Biochemist: The target is a BON domain-containing protein from Hyphomicrobiales, possibly a single domain of it: MADVNEVERALADAIEKRMLEGAGKLSGVKTVDGVVQVTFLGVTDDAHVFDTLSGALLDLRILLEVQPDLDVKIRRK

The starting binder is a nanobody: QVQLVESGGGLVQAGDSLRVSCAGSGFISNIFAMGWFRQAPGKEREFVASILTPELTNYADSVRGRFTISRDNAESMMYLQMNSLKPEDTAVYYCAARESFRARVTSEGDYDYWGQGTQVTVSS

Co-folded model of the target and the binder:
């Protein structure tokens, strides 16, 4: 059974493997009030950021399926 | 703010196919789930299909194998291909969108934004 900290770390790792240089930077993955907030800085390519998180979520779908009430949301700074 | 507009509804015969579309505008870069719901006269709105990615689709049992949901993020479009239509598929079809990712999104309350609907009528 994965806890929230494992989800946060796994998402951060999966995002960093997919993130293209220059498109933005992953600032952090933190859970606030049951919502996993994925924060990106300096975003220059919104479509890439969306695709990157979507791919990371797909990679981790088994881990996320045991947490069916967990929301994951993009934040841009 | 996200705005959703359905199109492609119409009158068809039983056994026909029809494709309805959902055009999105506004801040769509945060939309991780989209879905289709339908409401027949005198009935509650019911879940039809959802898509998180091309590989994460879910369907109501009544449409599984006949309907296909797809999504084109580059064009801000979602589609519902409806094959082998039956009179009981007659309904107003609504597209819906959710900003956050969640593993199961089969309820009305799971969605943040809604279109106005498009009428699909299947005659026998």
């Amino acid at each position: 059974m994965a806890d929230v900290n494992e989800v946060e770390r796994a998402l951060a790792d999966a995002i960093e493997k997919r993130m293209l240089e220059g498109a933005g930077k992953l600032s952090g993955v933190k859970t606030v009030d049951g919502v996993v907030q994925v924060t990106f800085l300096g975003v220059t390519d919104d479509a890439h950021v969306f695709d990157t998180l979507s791919g990371a979520l797909l990679d981790l779908r088994i881990l996320l399926e045991v947490q069916p009430d967990l929301d994951v949301k993009i934040r841009r700074k | 703010q996200v705005q959703l507009v359905e199109s492609g509804g119409g009158l068809v015969q039983a056994g026909d196919s029809l494709r309805v579309s959902c055009a999105g505008s506004g801040f769509i870069s945060n939309i991780f789930a989209m879905g289709w719901f339908r409401q027949a006269p005198g009935k509650e709105r019911e879940f039809v299909a959802s898509i998180l990615t091309p590989e994460l689709t879910n369907y109501a049992d009544s449409v599984r194998g006949r309907f296909t949901i797809s999504r084109d993020n580059a064009e801000s479009m979602m589609y519902l291909q409806m094959n082998s239509l039956k009179p009981e598929d007659t309904a107003v079809y609504y597209c819906a969108a959710r900003e956050s990712f969640r593993a199961r999104v089969t309820s009305e309350g799971d969605y943040d934004y809604w279109g106005q609907g498009t009428q699909v009528t299947v005659s026998s």

How does it sit?

Structural biologist: These structures and binding effects are all computed, and none has been tested experimentally. Numbering is sequential along each chain, not by antibody convention.

In the binder's CDR1, F32 rests against target F50, L53, L57 and I74, while N30 and the S29 backbone hydrogen-bond to target R76. CDR2's L56 meets target L58 and R61. In CDR3, F101 nestles against target L57, L64 and V72, pairing backbones with V72. Binder R98, E99 and R102 form salt bridges around target D69, D71 and K73.

Biochemist: What does the first candidate, R104I, do?

Structural biologist: Binder R104 only grazes target P68. The predicted effect is negative. Isoleucine sits more closely against P68, but binder R102 loses its salt bridge to target D69. That acidic loop may suit a positive charge better than extra hydrophobic contact.

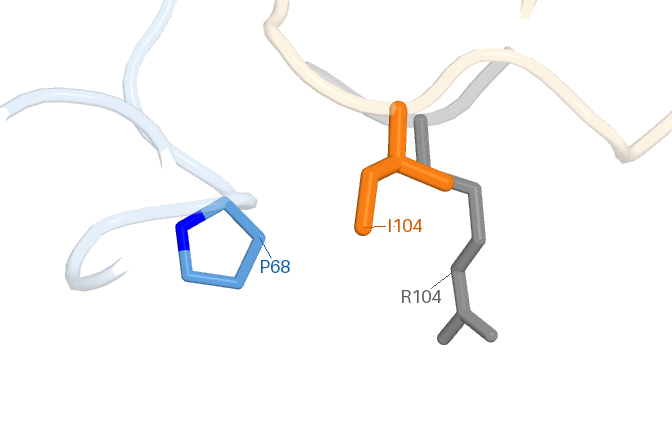
R104I beside target P68, with the old side chain gray, the new one orange and target residues blue. Throughout, dashed lines are the polar contacts of just the one model drawn; the text goes by what most predictions agree on, which may be fewer bonds.

Biochemist: And S100I?

Structural biologist: Binder S100 lies against target D71 and K73. The substitution is computed to be strongly unfavorable, leaving no reliable binding arrangement. A branched, nonpolar side chain probably fits poorly between those charges.

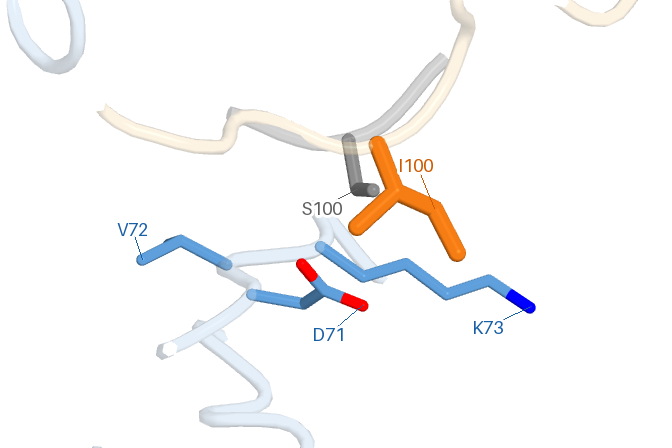
S100I with target D71, V72 and K73.

Biochemist: What about F32L+S100N?

Structural biologist: Binder F32 covers target F50, L53, L57 and I74, and S100 meets D71 and K73. The predicted effect is negative. Asparagine keeps serine's contacts and binder R102 gains a hydrogen bond to the target D69 backbone, but leucine reaches only F50. Poorer hydrophobic coverage is the likelier cause, though neither substitution is isolated.

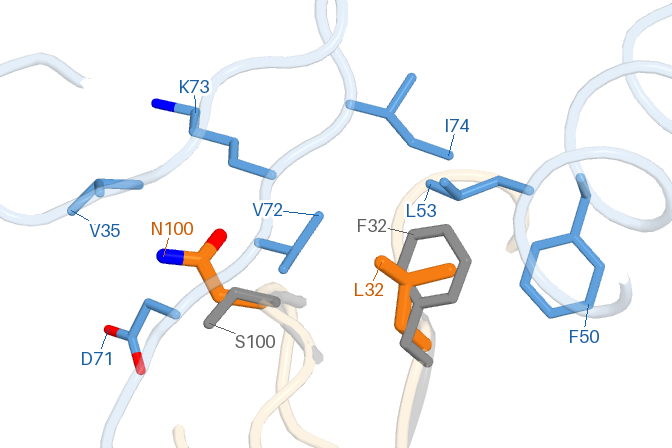
F32L+S100N with target F50, L53, D71, K73 and I74.

Biochemist: How does I31V+S100Y fare?

Structural biologist: Binder I31 brushes target F50, and S100 adjoins D71 and K73. The pair is computed to be very unfavorable, with no dependable placement. Crowding by tyrosine would agree with S100I, but valine may contribute.

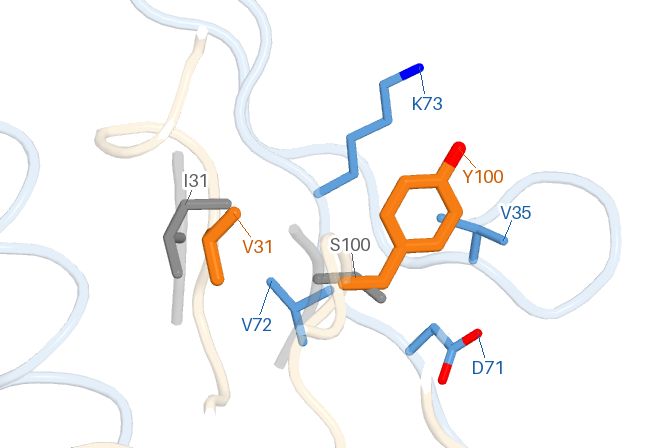
I31V+S100Y with target V35, D71, V72 and K73.

Biochemist: Suppose CDR1 takes I31D+F32E?

Structural biologist: Both binder residues meet target F50, I31 lightly and F32 as part of its broad hydrophobic contact. The predicted effect is strongly negative, and the docking becomes uncertain. Burying carboxylates against a nonpolar surface is probably costly.

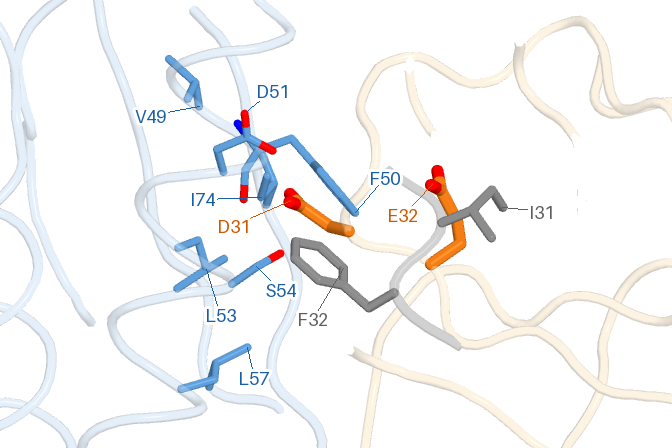
I31D+F32E laid onto the earlier design's pose, with target F50, L53, L57 and I74.

Biochemist: And S29K+R102L?

Structural biologist: The binder's S29 backbone bonds to target R76, and R102 pairs with D69 and D71. This is computed to be highly unfavorable, without a trustworthy complex. Leucine cannot make those salt bridges, a plausible cause, although lysine's share is unknown.

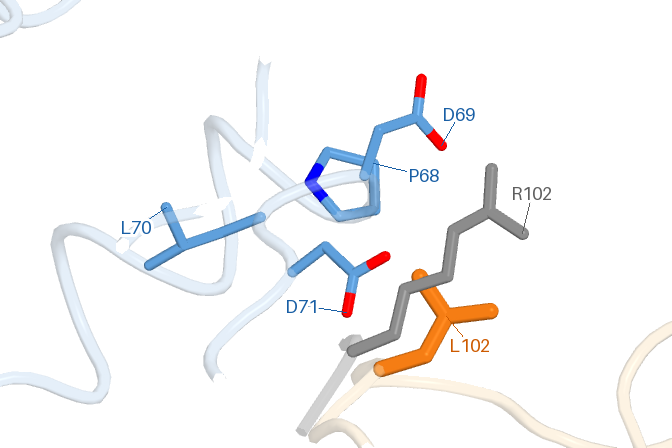
R102L with target P68, D69, L70 and D71.

Biochemist: What happens with S29I+F32S?

Structural biologist: That replaces the binder residues meeting target R76 and the F50 patch. The predicted effect is negative. Neither new residue holds a consistent contact. Binder S100 gains a hydrogen bond to target D71, but R102 loses its salt bridge there, and F101 slips off target L64 and V72. Changing CDR1 seems to unsettle CDR3 too.

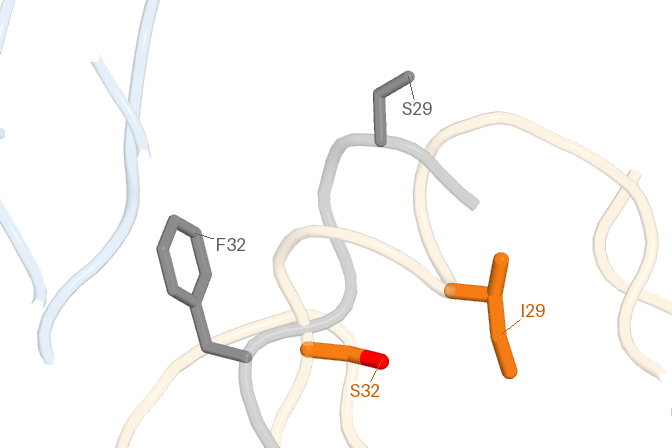
S29I+F32S, with the old binder laid onto the new pose and no target residue close enough to draw.

Biochemist: In CDR2, what about T53V+P54Y?

Structural biologist: Binder T53 skims target S54, and P54 has no lasting contact. The pair is computed to be favorable and becomes the running best. Valine settles against S54, while tyrosine meets target F50 and hydrogen-bonds to D51. Binder R102 and A103 also gain hydrogen bonds to the backbone of target D69 and P68, respectively. Fuller coverage of the helix probably helps, though the credit cannot be divided.

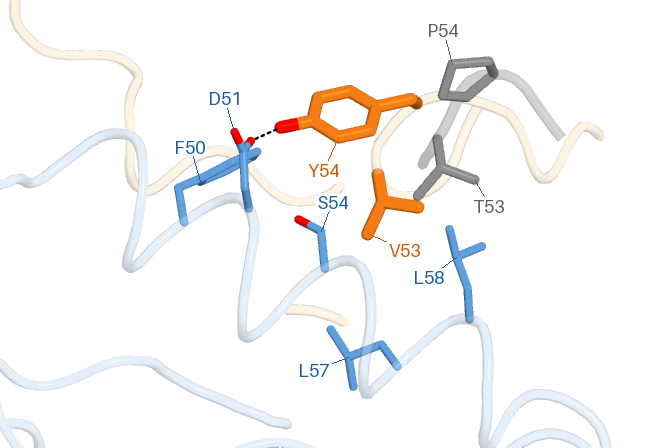
T53V+P54Y with target F50, D51, S54, L57 and L58.

Biochemist: On that background, F32H+R102V?

Structural biologist: Binder F32 still covers the F50 patch, and R102 engages target D69 and D71. The predicted effect is sharply negative, and no convincing pose emerges. Histidine is more polar than phenylalanine and valine is uncharged, so either site could be responsible.

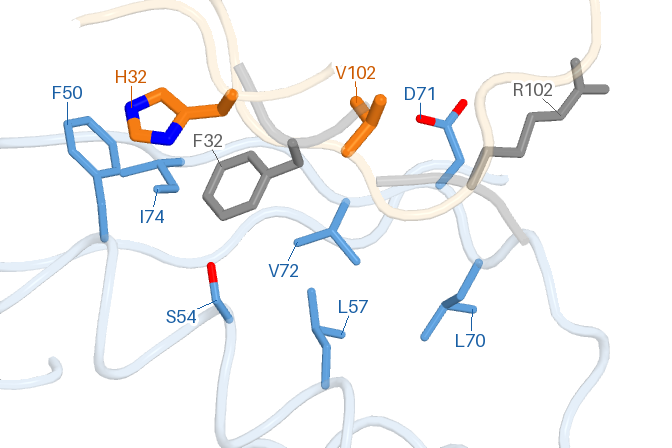
F32H+R102V with target F50, L57, D71 and I74.

Biochemist: And R98D alone?

Structural biologist: Binder R98 forms a salt bridge with target D71. Reversing its charge is computed to be strongly unfavorable, leaving the placement unresolved. An attraction presumably turns into repulsion.

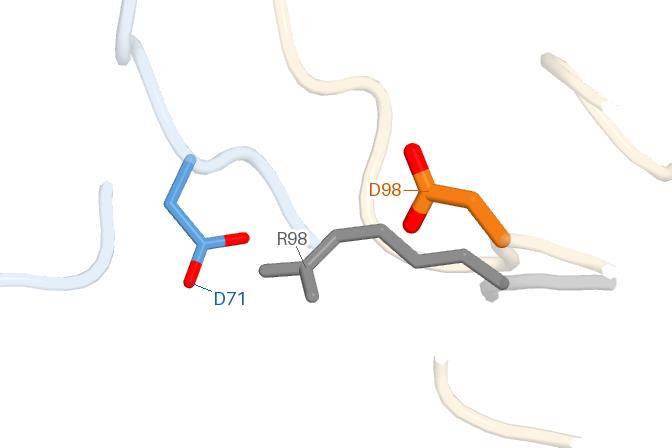
R98D with target D71.

Biochemist: How about S29W+R102E?

Structural biologist: Binder S29 now lightly contacts target D46, F50 and R76, while R102 bridges D69 and D71. The predicted effect is heavily negative, with no reliable complex. Glutamate would face like charges, and tryptophan's bulk may add trouble. Every replacement of R102 so far has a partner substitution, so its importance is inferred.

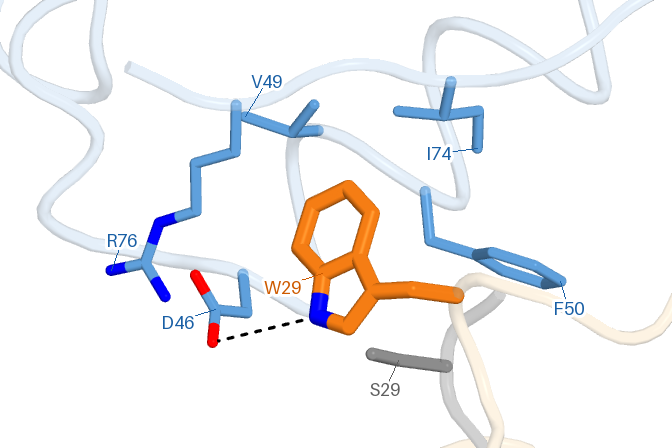
S29W with target D46, V49, F50, I74 and R76.

Biochemist: What does F27L do?

Structural biologist: Binder F27 makes only glancing contact with target D46. The predicted effect is positive, making this the running best. Leucine itself holds no contact, but binder V53 gains target F50, and Y54 gains L57 and L58. Y54 gives up its hydrogen bond to target D51, and binder L56 leaves L58. The benefit looks indirect, perhaps a reseating of CDR2.

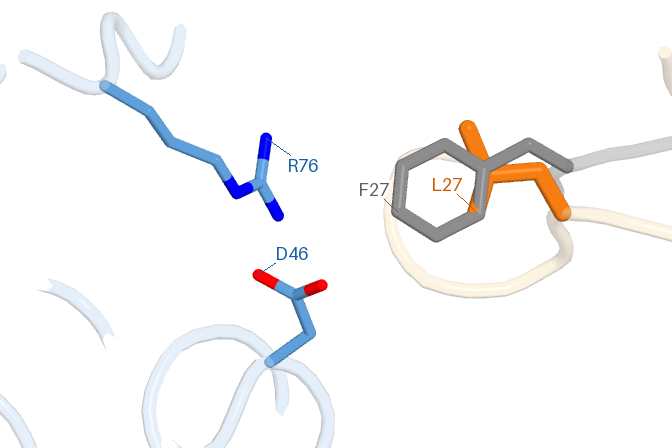
F27L with target D46 and R76.

Biochemist: Then L27F+S29G?

Structural biologist: Binder L27 is clear of the target, and S29 now leans on target F50. The predicted effect is neutral, so the running best stands. Phenylalanine makes no persistent contact, and glycine's backbone bonds to target R76. That bond might offset the return of phenylalanine.

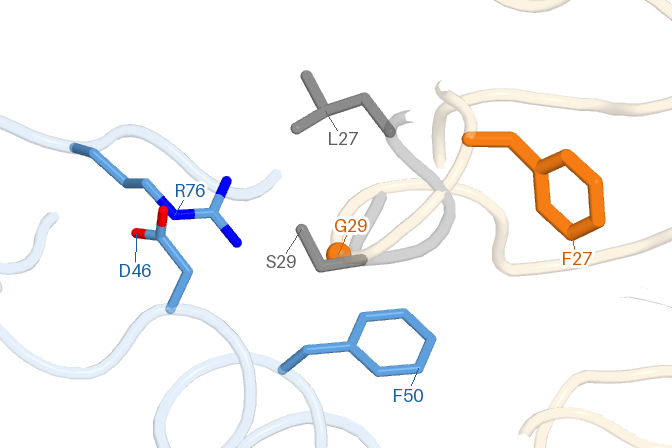
L27F+S29G with target D46, F50 and R76.

Biochemist: What about S29R+N30R?

Structural biologist: Binder S29 contacts target F50, and N30 hydrogen-bonds to R76. The pair is computed to be very unfavorable. Binder R29 hardly reaches F50, and R30 forms a salt bridge with target D46 but sits near the like-charged R76. Binder Y54 and L56 also lose contacts with target E65. Repulsion from R76 may outweigh the new bridge.

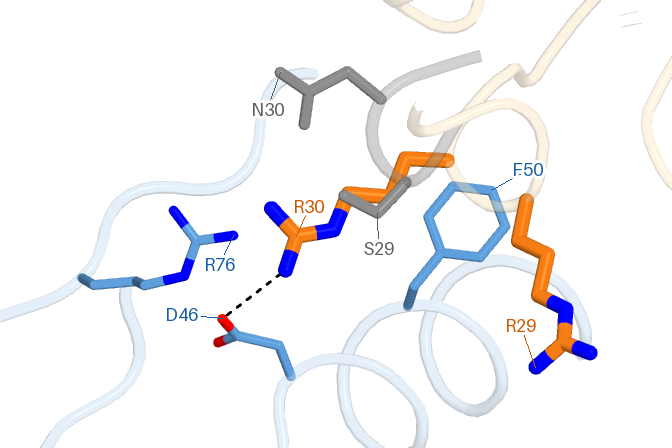
S29R+N30R with target D46, F50 and R76, the old binder laid onto the new pose.

Biochemist: And S29G+V53L?

Structural biologist: Both binder residues touch target F50, and V53 also touches S54. The predicted effect is strongly negative. Glycine only brushes F50 and R76. Leucine extends to target L57 and L58, while binder Y54 shifts from L57, L58 and R61 to F50, and binder L56 regains L58. Since S29G also appears in a neutral pair, leucine displacing tyrosine is the likelier explanation.

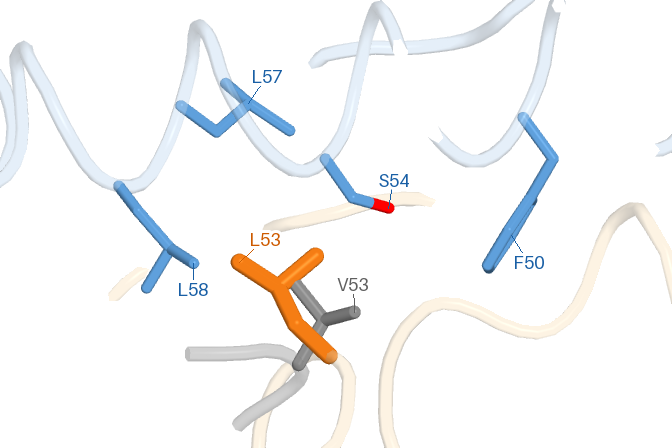
V53L with target F50, S54, L57 and L58.

Biochemist: How does S29R+E55G fare?

Structural biologist: Binder S29 rests on target F50, and E55 has no regular partner. The pair is computed to be favorable and becomes the running best. Arginine lies along target D46, A47 and F50, and its backbone bonds to R76. Glycine makes no contact, and binder Y54 and L56 again lose their hold on target E65. Arginine's reach may help, as may removing an acid facing an acidic target. The contrast with S29R+N30R casts suspicion on N30R, though E55G differs too.

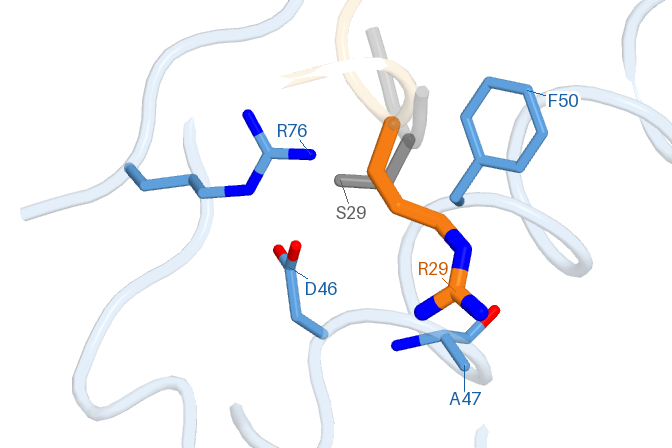
S29R with target D46, A47, F50 and R76.

Biochemist: And L56F?

Structural biologist: Binder L56 just grazes target E65. The predicted effect is essentially neutral, and the running best stays. Phenylalanine is equally peripheral, apparently finding nothing more to cover.

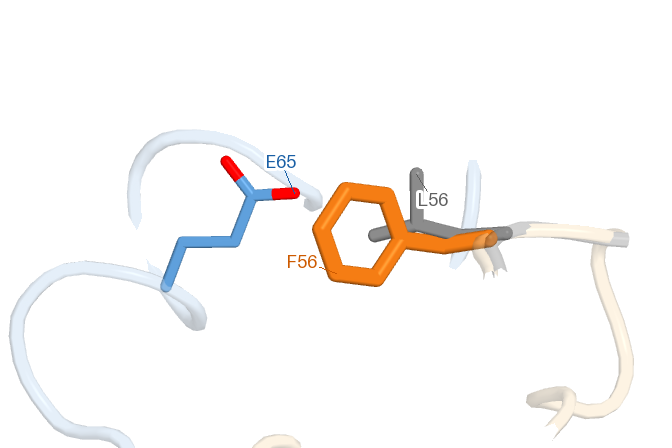
L56F with target E65.

Biochemist: What about F32D+Y54F?

Structural biologist: Binder F32 covers target F50, L53, L57 and I74, and Y54 lies across L57, L58 and R61. This is computed to be highly unfavorable, with no credible docking. Aspartate in the hydrophobic patch is the probable cause, so little can be concluded about tyrosine's hydroxyl.

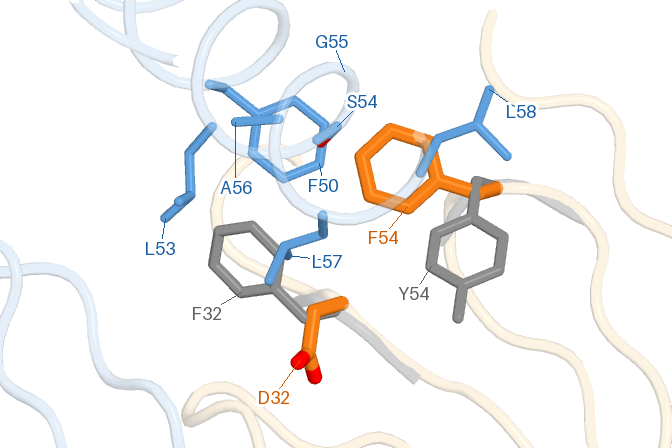
F32D+Y54F laid onto the earlier design's pose, with target F50, L53, S54, L57 and L58.

Biochemist: Which design comes out best overall?

Structural biologist: The one carrying F27L+S29R+T53V+P54Y+E55G. It is computed to be far more favorable than the start, with a confidently modeled interface.

Its sequence is: QVQLVESGGGLVQAGDSLRVSCAGSGLIRNIFAMGWFRQAPGKEREFVASILVYGLTNYADSVRGRFTISRDNAESMMYLQMNSLKPEDTAVYYCAARESFRARVTSEGDYDYWGQGTQVTVSS

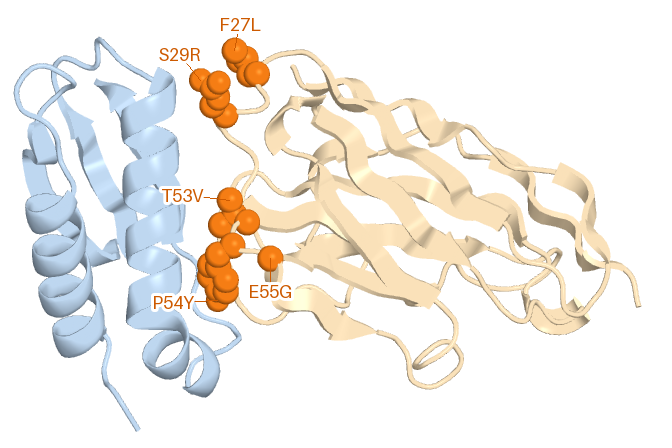
The final complex, with the target pale blue, the binder pale orange and side chains that differ from the start as orange spheres.

Biochemist: So what does this target want from a binder?

Structural biologist: The predictions favor hydrophobic coverage of the helical face and neighboring strands. Binder F32 covers target F50, L53, L57 and I74, and every candidate replacing it fares worse, always alongside another substitution. A compact valine at binder 53 leaves room for an aromatic at 54 across target L57, L58 and R61. Binder F101, never varied, adds nonpolar contact and backbone pairing with target V72.

Around target D69 and D71, they favor arginines at binder 98, 102 and 104, with a small polar residue at 100. The backbones of binder A103 and R104 bond to target P68. At the other end, they favor a neutral hydrogen-bonding residue at binder 30 facing target R76, with arginine at 29 lying along the helix. Leucine at binder 27 seems to help indirectly.

The predictions argue against polar or acidic residues at binder 32, bulky nonpolar ones at 100, leucine at 53, acids facing target D69 and D71, and arginine at binder 30 beside target R76. A new contact appears to be worth little when it disrupts those that already hold the complex together.